# A minibinder for a YdhG-like domain-containing protein

The target is a YdhG-like domain-containing protein from Hyphomicrobiales.

Target sequence: MSQSPDTLIDAIGTASPTNHAIATTLRALVRSAAPMAEETVKYGGLYYAGARPFCGIFAYAAHVTLEFTRGAELDDPAGLLRGGGQYRRHLRFTSPDQIDAAVVSAYVTQAAALA

Starting binder sequence: MSKMEELFKKVMERLEELLEKYKKEGKKELEQAVERIMRFILDLEEVGYQGIKTVEDAEKFFEDVKEDVKEIIGINEEKLKDITDTIKEVENEY

Computed backbone of the complex, before any changes:
Amino acid sequence: MSQSPDTLIDAIGTASPTNHAIATTLRALVRSAAPMAEETVKYGGLYYAGARPFCGIFAYAAHVTLEFTRGAELDDPAGLLRGGGQYRRHLRFTSPDQIDAAVVSAYVTQAAALA
Amino acid sequence: MSKMEELFKKVMERLEELLEKYKKEGKKELEQAVERIMRFILDLEEVGYQGIKTVEDAEKFFEDVKEDVKEIIGINEEKLKDITDTIKEVENEY
Repeated sequence: MSQSPDTLIDAIGTASPTNHAIATTLRALVRSAAPMAEETVKYGGLYYAGARPFCGIFAYAAHVTLEFTRGAELDDPAGLLRGGGQYRRHLRFTSPDQIDAAVVSAYVTQAAALA
Repeated sequence: MSKMEELFKKVMERLEELLEKYKKEGKKELEQAVERIMRFILDLEEVGYQGIKTVEDAEKFFEDVKEDVKEIIGINEEKLKDITDTIKEVENEY
């Protein structure tokens, strides 16, 4: 069965209420910071694109990532970006309390502007 | 289509087969590993395979992706063997 964004979010919640809280909070922040972005389900997560893809939300067993396709180009004053690849970086969350809305929104705004 | 573009498209086809297999077997960690590798390939496709001229370049790319997948999922290299062997089989054709 193909998944919609809402169906994917519901499945995350069935597996982990904590991951659900993280994913729904991040989803709201991405949609607020990049309201014109297309939201789809790709490769197991929420996938956001303007003219091209710029970020996604992916739930693993005990954490959720917000991933940026051009993460290496983002200004990272808070030092929160992880990842050793050439391009992709991510923020990692294990509880909703770790989400600073202003900080996350700033990363998303930068990423969307690069797209 | 360049030889390296053909290589990556063939890898993607083989990964789609593995994804379906792991979904049917209920092997969620391996499913997620394949999905993440696919995302890295799509990132590379977006930039026209910049920096990938030879099979050795492709091998380096996949080695880096393997290390990323091990870290983000918390899976060891032995559990990834079927995936990495599949990629190596394609690389050996080019």

Every structure and outcome here is computed, with no lab measurement behind it.

## Variant 1

Indicate whether R39Y, F40L and L42M together raise, lower or preserve predicted binding.

They roughly preserve it, and the starting design remains the template. On binder helix 2, Arg39 forms a salt bridge with target Glu67 and hydrogen bonds to target Tyr60 and the Tyr43 backbone. Tyrosine gives these up but adds packing on target Tyr47 and Arg88. Binder Leu40 still meets target Arg88, while binder Met42 reaches beyond target Tyr43 to Lys42 and Tyr47. The extra packing may offset the lost polar bonds.

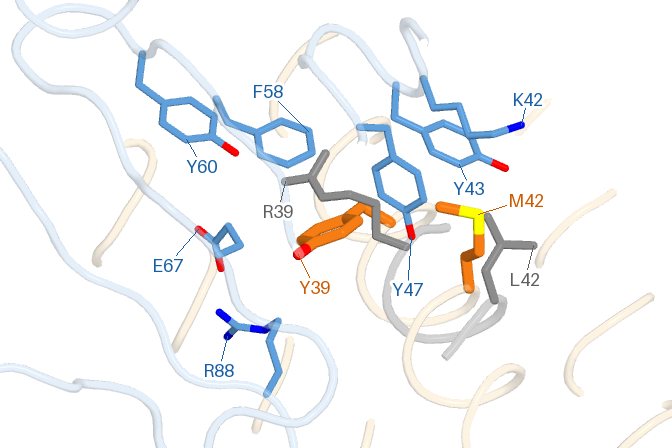
R39Y and L42M near target Tyr43, Tyr47 and Glu67, with old side chains gray, new ones orange and target residues blue. Dashes in these pictures mark polar contacts in a single prediction; some don't hold up in repeat predictions, and the text doesn't count them.

## Variant 2

Consider R36Y, L42Y and E46Q. Do they raise, lower or preserve predicted binding?

They raise it, and this variant becomes the template. Binder Tyr36 rests against target Glu67, giving up arginine's salt bridge there and its hydrogen bond to target Tyr60. The larger binder Tyr42 covers target Lys42, Tyr43 and Tyr47, while binder Gln46 stays on target Pro53. Elsewhere, binder Asp43 gains a hydrogen bond to target Tyr47, and binder Asp68 one to the target's Gly84 backbone. A closer overall fit may explain the gain, but no replacement is isolated.

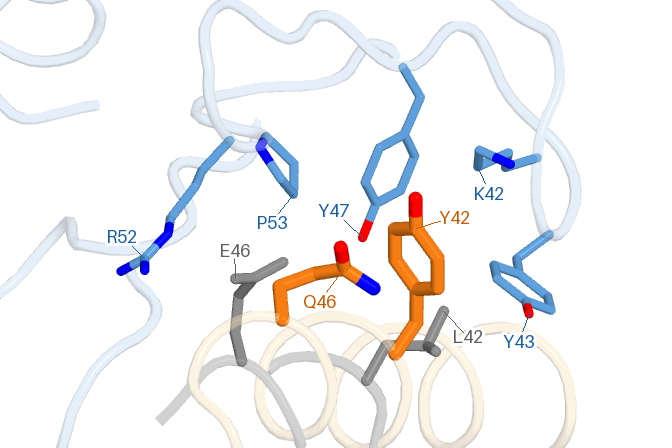
L42Y and E46Q with target Lys42, Tyr43, Tyr47 and Pro53.

## Variant 3

What is the expected binding outcome of M12H with R39Y?

Probably much diminished binding, so the template stays. Binder position 12, on helix 1, only grazes target Tyr43 with either residue. Binder Tyr39 hydrogen-bonds to target Arg88 but loses arginine's polar links to target Tyr43, Tyr60 and Glu67. Since R39Y is tolerated in variant 1, either its cost depends on its neighbours or histidine disturbs the binder itself.

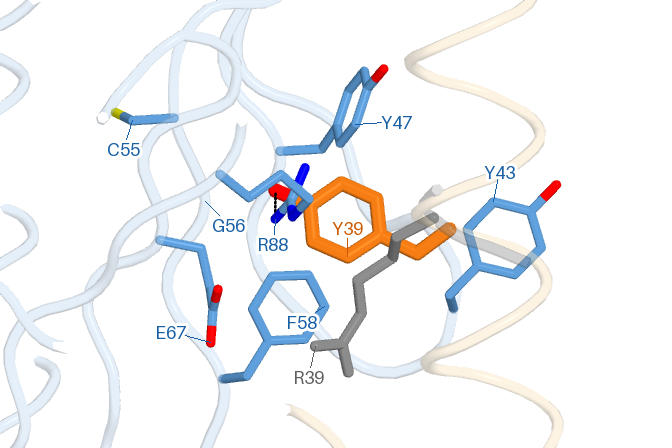
R39Y among target Tyr43, Tyr47, Phe58, Glu67 and Arg88.

## Variant 4

Is the Q32G, E71D, I73L variant predicted to lose affinity?

Yes, a great deal, and it is set aside. Glycine removes binder Gln32's packing on target Tyr60 and hydrogen bond to the target's Ala59 backbone, and may loosen helix 2. On binder helix 3, Glu71 forms a salt bridge with target Arg82 and a hydrogen bond to target His90; the shorter aspartate keeps neither. Binder Leu73 still meets target Tyr60, so the other replacements are the likelier causes.

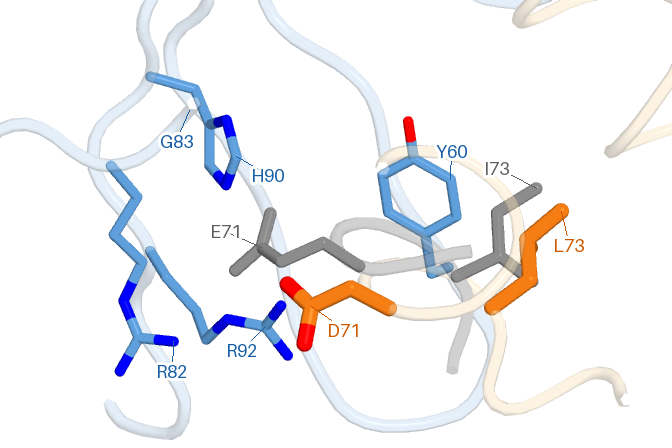
E71D and I73L with target Tyr60, Arg82 and His90.

## Variant 5

Predict the consequence of E35Q, R39L and D68V for target engagement.

Probably far weaker engagement, leaving the template unchanged. Binder Gln35 lies on target Tyr43 as glutamate does. Binder Leu39 keeps the aromatic packing but cannot form arginine's hydrogen bonds or salt bridge, and Val68 on helix 3 loses the bond to the target's Gly84 backbone. A new hydrogen bond from binder Tyr36 to target Glu67 apparently cannot compensate.

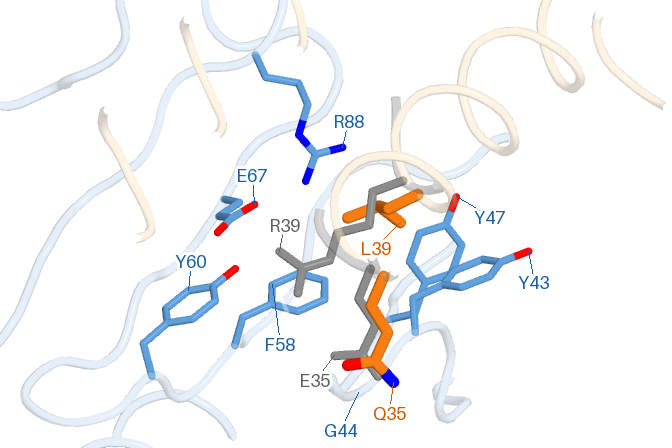
R39L and E35Q near target Tyr43, Tyr60 and Glu67.

## Variant 6

For the V34I, Q50E variant, indicate the direction of any change in predicted binding.

Upward, making this the new template. Binder position 34, on helix 2, has no lasting target contact with either residue. In the binder loop, Gln50 only brushes target Tyr87, whereas Glu50 makes a backbone hydrogen bond with it. That bond needs no particular side chain, so the contacts explain little; the loop may simply sit better.

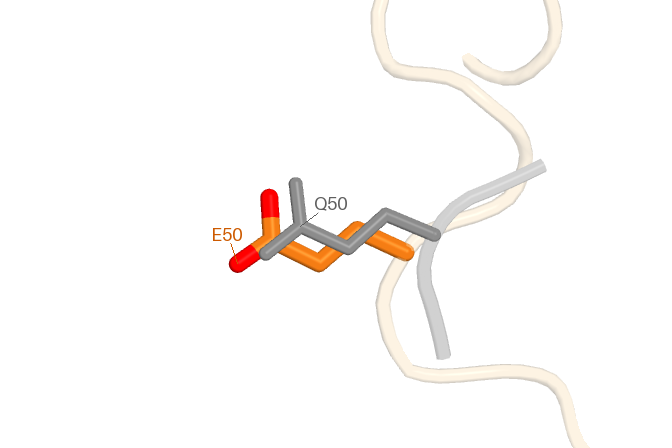
Q50E, with no target residue near enough to be drawn.

## Variant 7

Indicate whether M38F and F61W together raise, lower or preserve predicted binding.

They lower it, and neither is kept. Binder Phe38 meets target Tyr43 just as methionine does. On binder helix 3, Phe61 packs against target Tyr87, but tryptophan only skims it and Gln86. Binder Asp43 also loses a hydrogen bond to target Thr69. The bulkier side chains may fit less well here.

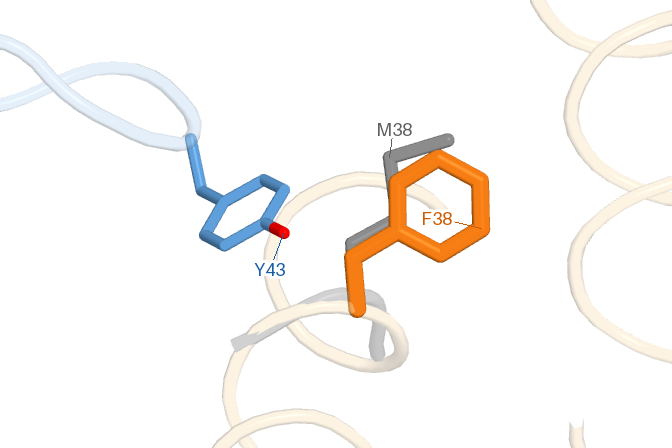
M38F beside target Tyr43.

## Variant 8

Consider D43G, D68A and E71I. Do they raise, lower or preserve predicted binding?

They lower it sharply, and the template stays. No reliable bound arrangement emerges, so only the old contacts can be read. Binder Asp43 pairs with target Arg88 and hydrogen-bonds to target Tyr47 and Thr69. Binder Asp68 holds the target's Gly84 backbone, and binder Glu71 holds target Arg82 and His90. Removing these carboxylates together probably leaves too little to anchor the binder on this arginine-rich surface.

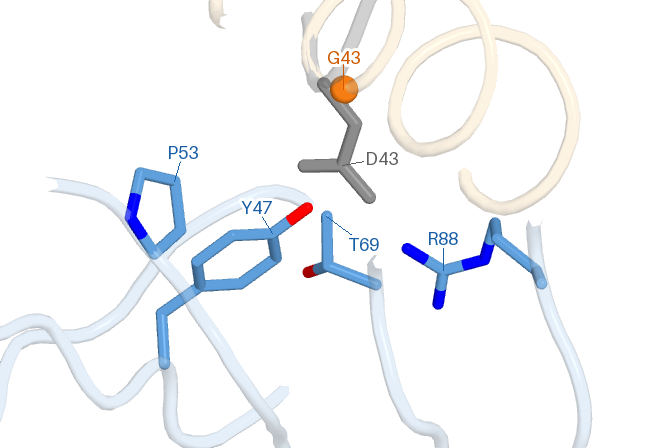
D43G, laid onto the template's pose, with target Tyr47, Thr69 and Arg88.

## Variant 9

What is the expected binding outcome of E35D, F40I and I72L?

Probably much diminished binding, so none is carried forward. Binder Asp35 and Ile40 keep the packing on target Tyr43 and Arg88, respectively. On helix 3, binder Leu72 retains target Tyr60, His90 and a backbone hydrogen bond to His63, but loses isoleucine's contact with Thr65 and Glu67. Binder Asp68 and Glu71 also lose their hydrogen bonds to target Gly84 and His90. Helix 3 may shift, though which replacement is responsible is unclear.

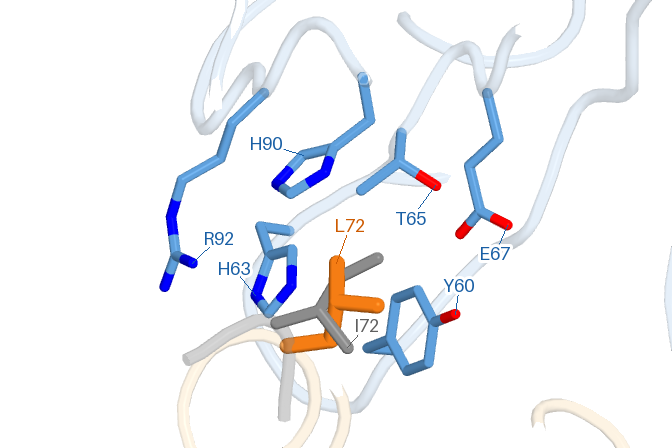
I72L among target Tyr60, His63, Thr65, Glu67 and His90.

## Variant 10

Is the R39K, Q46E, E59K variant predicted to lose affinity?

Yes, and the template is retained. Binder Lys39 keeps the links to target Glu67 and Tyr60 but misses the target's Tyr43 backbone, perhaps because one amine cannot span as many partners as arginine's guanidinium group. Binder Glu46 stays on target Pro53, and binder position 59, on helix 3, remains out of contact. Binder Leu44 gains packing on target Tyr87, but binder Phe61 loses it and binder Tyr36 leaves target Glu67.

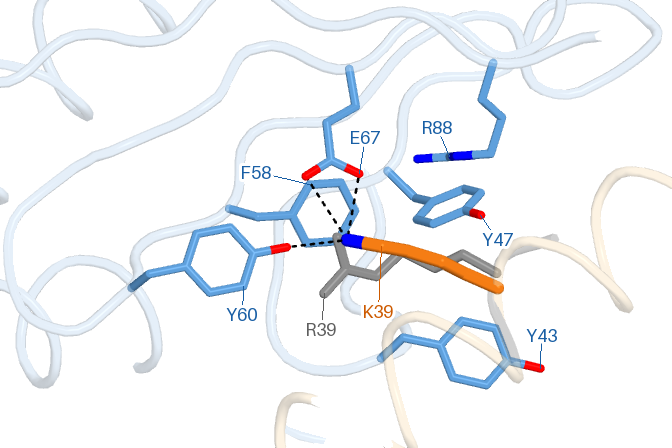
R39K with target Tyr43, Tyr60, Glu67 and Arg88.

## Variant 11

Predict the consequence of F40N, Y42S and I72L for target engagement.

Probably stronger engagement, and this becomes the template. Binder Asn40 puts a polar group against target Arg88 in place of a ring. Binder Ser42 touches only target Tyr43, and binder Leu72 again gives up target Thr65 and Glu67.

Binder Arg39 leaves target Tyr47, and binder Asp43 loses its hydrogen bonds to target Tyr47 and Thr69. In exchange, binder Tyr36 reaches target Arg88, binder Val47 meets target Tyr87, and binder Glu50 makes a backbone hydrogen bond with target Gln86. The smaller side chains may let helix 2 settle toward that target loop. I72L also appears in variant 9, so it is no guarantee of a gain.

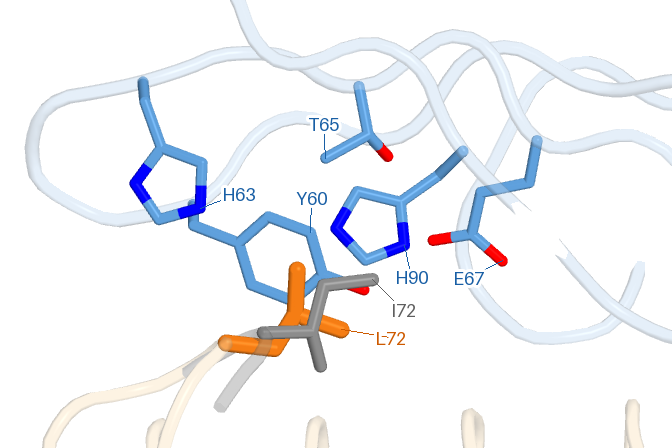
I72L with target Tyr60, His63, Thr65 and His90.

## Variant 12

For the L44M, L72F variant, indicate the direction of any change in predicted binding.

Downward, so the template stands. Binder Met44 packs on target Tyr87, which leucine scarcely reaches, and binder Phe72 keeps leucine's partners. However, binder Glu50 loses its backbone bond with target Tyr87, and binder Glu71 its salt bridge with target Arg82. The added length and bulk may nudge these neighbours out of position.

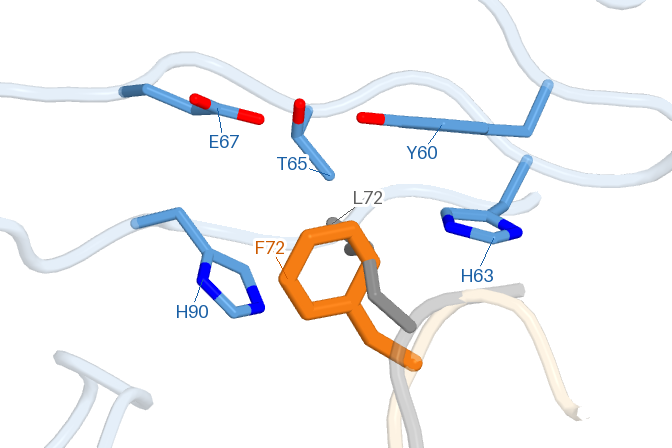
L72F beside target Tyr60, His63 and His90.

## Variant 13

Indicate whether Q32Y, R39Q and S42I together raise, lower or preserve predicted binding.

They lower it greatly and are discarded. Binder Tyr32 still lies on target Tyr60 but loses the hydrogen bond to the target's Ala59 backbone. Neutral binder Gln39 bonds to target Arg88 instead of Tyr43, Tyr60 and Glu67, while binder Ile42 adds no partner beyond target Tyr43. The lost polar bonds are the likely cost.

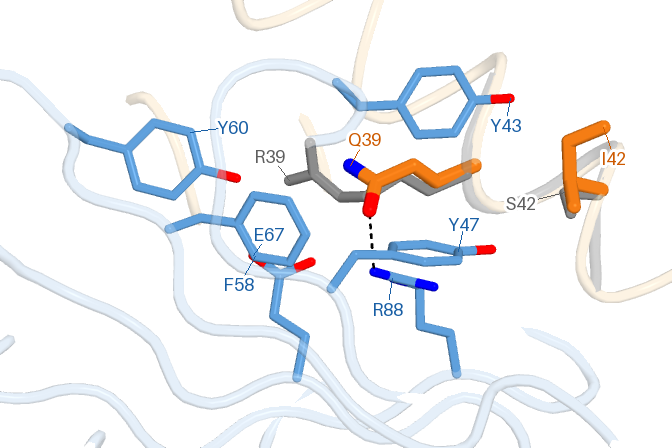
R39Q and S42I near target Tyr43, Tyr60, Glu67 and Arg88.

## Variant 14

Consider D43N and L72A. Do they raise, lower or preserve predicted binding?

They lower it markedly, and the template is kept. Binder Asn43 hydrogen-bonds to target Arg88 and the Thr69 backbone but lacks the charge for a salt bridge. Binder Ala72 keeps the backbone bond with target His63, yet is too short to pack on target Tyr60 and His90. Either loss could matter, despite binder Glu71 regaining its hydrogen bond to target His90.

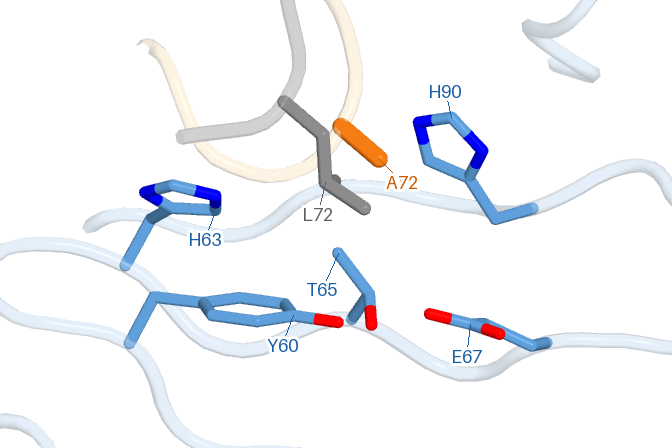
L72A with target Tyr60, His63 and His90.

## Variant 15

What is the expected binding outcome of N40D with D43H?

Probably much diminished binding, so neither is adopted. The salt bridge with target Arg88 moves from binder position 43 to Asp40, while binder His43 lies against target Thr69, Arg70 and Tyr87. Binder Val47 and Glu50 lose their hold on the target's Gln86–Tyr87 stretch. The placement of the negative charge may matter, or histidine may crowd that loop.

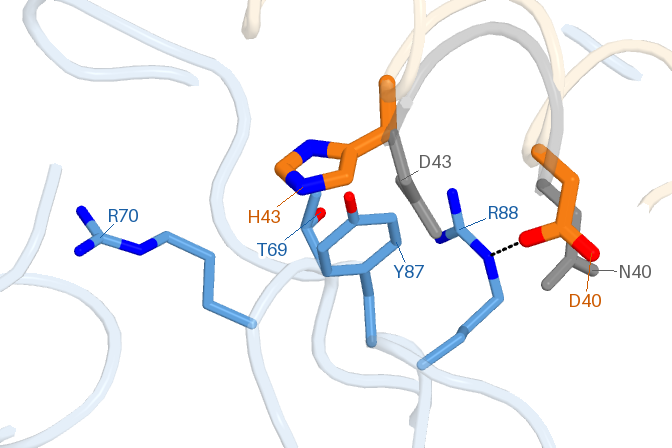
D43H and N40D with target Thr69, Arg70, Tyr87 and Arg88.

## Variant 16

Is the R39Y, L44E, V47F variant predicted to lose affinity?

Yes, heavily, and the template stays. Binder Tyr39 again bonds to target Arg88 at the expense of arginine's polar network. Binder Glu44, like leucine, hardly reaches target Tyr87, while binder Phe47 spreads from target Tyr87 onto Thr69 and Arg70. Binder Tyr36, Asn40 and Asp43 lose packing on target Glu67, Arg88 and Thr69, respectively, suggesting that the new rings displace helix 2.

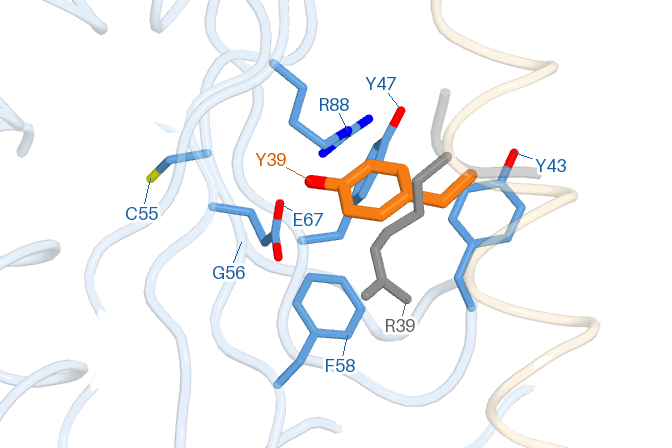
R39Y with target Tyr43, Phe58, Glu67 and Arg88.

## Variant 17

Predict the consequence of N40F, Q46E and L72I for target engagement.

Probably far weaker engagement, so the template is unchanged. All three restore starting residues. Binder Phe40 still meets target Arg88, and binder Ile72 regains target Thr65, but binder Glu46 lacks Gln46's backbone hydrogen bond with target Arg52. The contacts that binder Tyr36, Val47 and Glu50 gain in variant 11 disappear, which suggests that the fit against the target's Gln86–Arg88 loop matters.

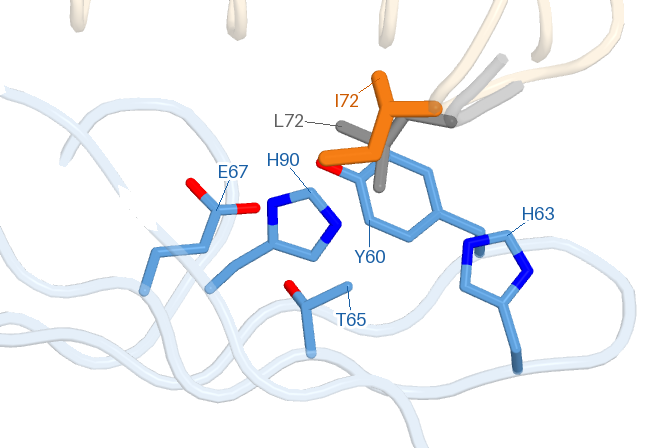
L72I among target Tyr60, His63, Thr65 and His90.

## What the target wants from a binder

The best design is variant 11, predicted to bind far better than the start and with a confidently modelled interface. It carries V34I, R36Y, F40N, L42S, E46Q, Q50E and I72L.

Final binder sequence: MSKMEELFKKVMERLEELLEKYKKEGKKELEQAIEYIMRNISDLEQVGYEGIKTVEDAEKFFEDVKEDVKELIGINEEKLKDITDTIKEVENEY

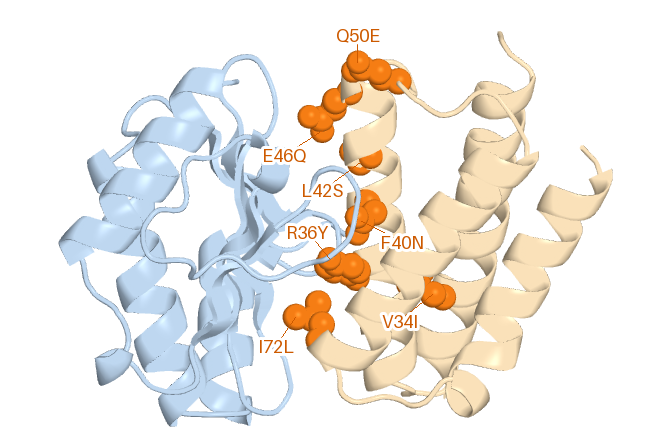
The final complex, with the target pale blue, the binder pale orange and side chains that differ from the start as orange spheres.

Every variant combines replacements, so these preferences are inferences. On binder helix 2, the predictions favor Arg39 linking target Tyr43, Tyr60 and Glu67, an aspartate at 43 facing target Arg88, and Gln32 reaching the target's Ala59 backbone. Binder Tyr36, small polar residues at 40 and 42, and neutral Gln46 work as a set, with binder Val47 and Glu50 meeting the target's Gln86–Tyr87 stretch.

On binder helix 3, they favor Asp68 against the target's Gly84 backbone, a glutamate at 71 long enough to reach target Arg82, and medium-sized aliphatic residues at 72 and 73 against target Tyr60.

The predictions argue against removing the binder's anchoring acids, making position 72 much smaller or larger, and adding bulk near target Tyr87. They also discourage replacing binder Arg39, which is tolerated only in variant 1. On this target, added packing seldom makes up for a lost, well-placed polar bond.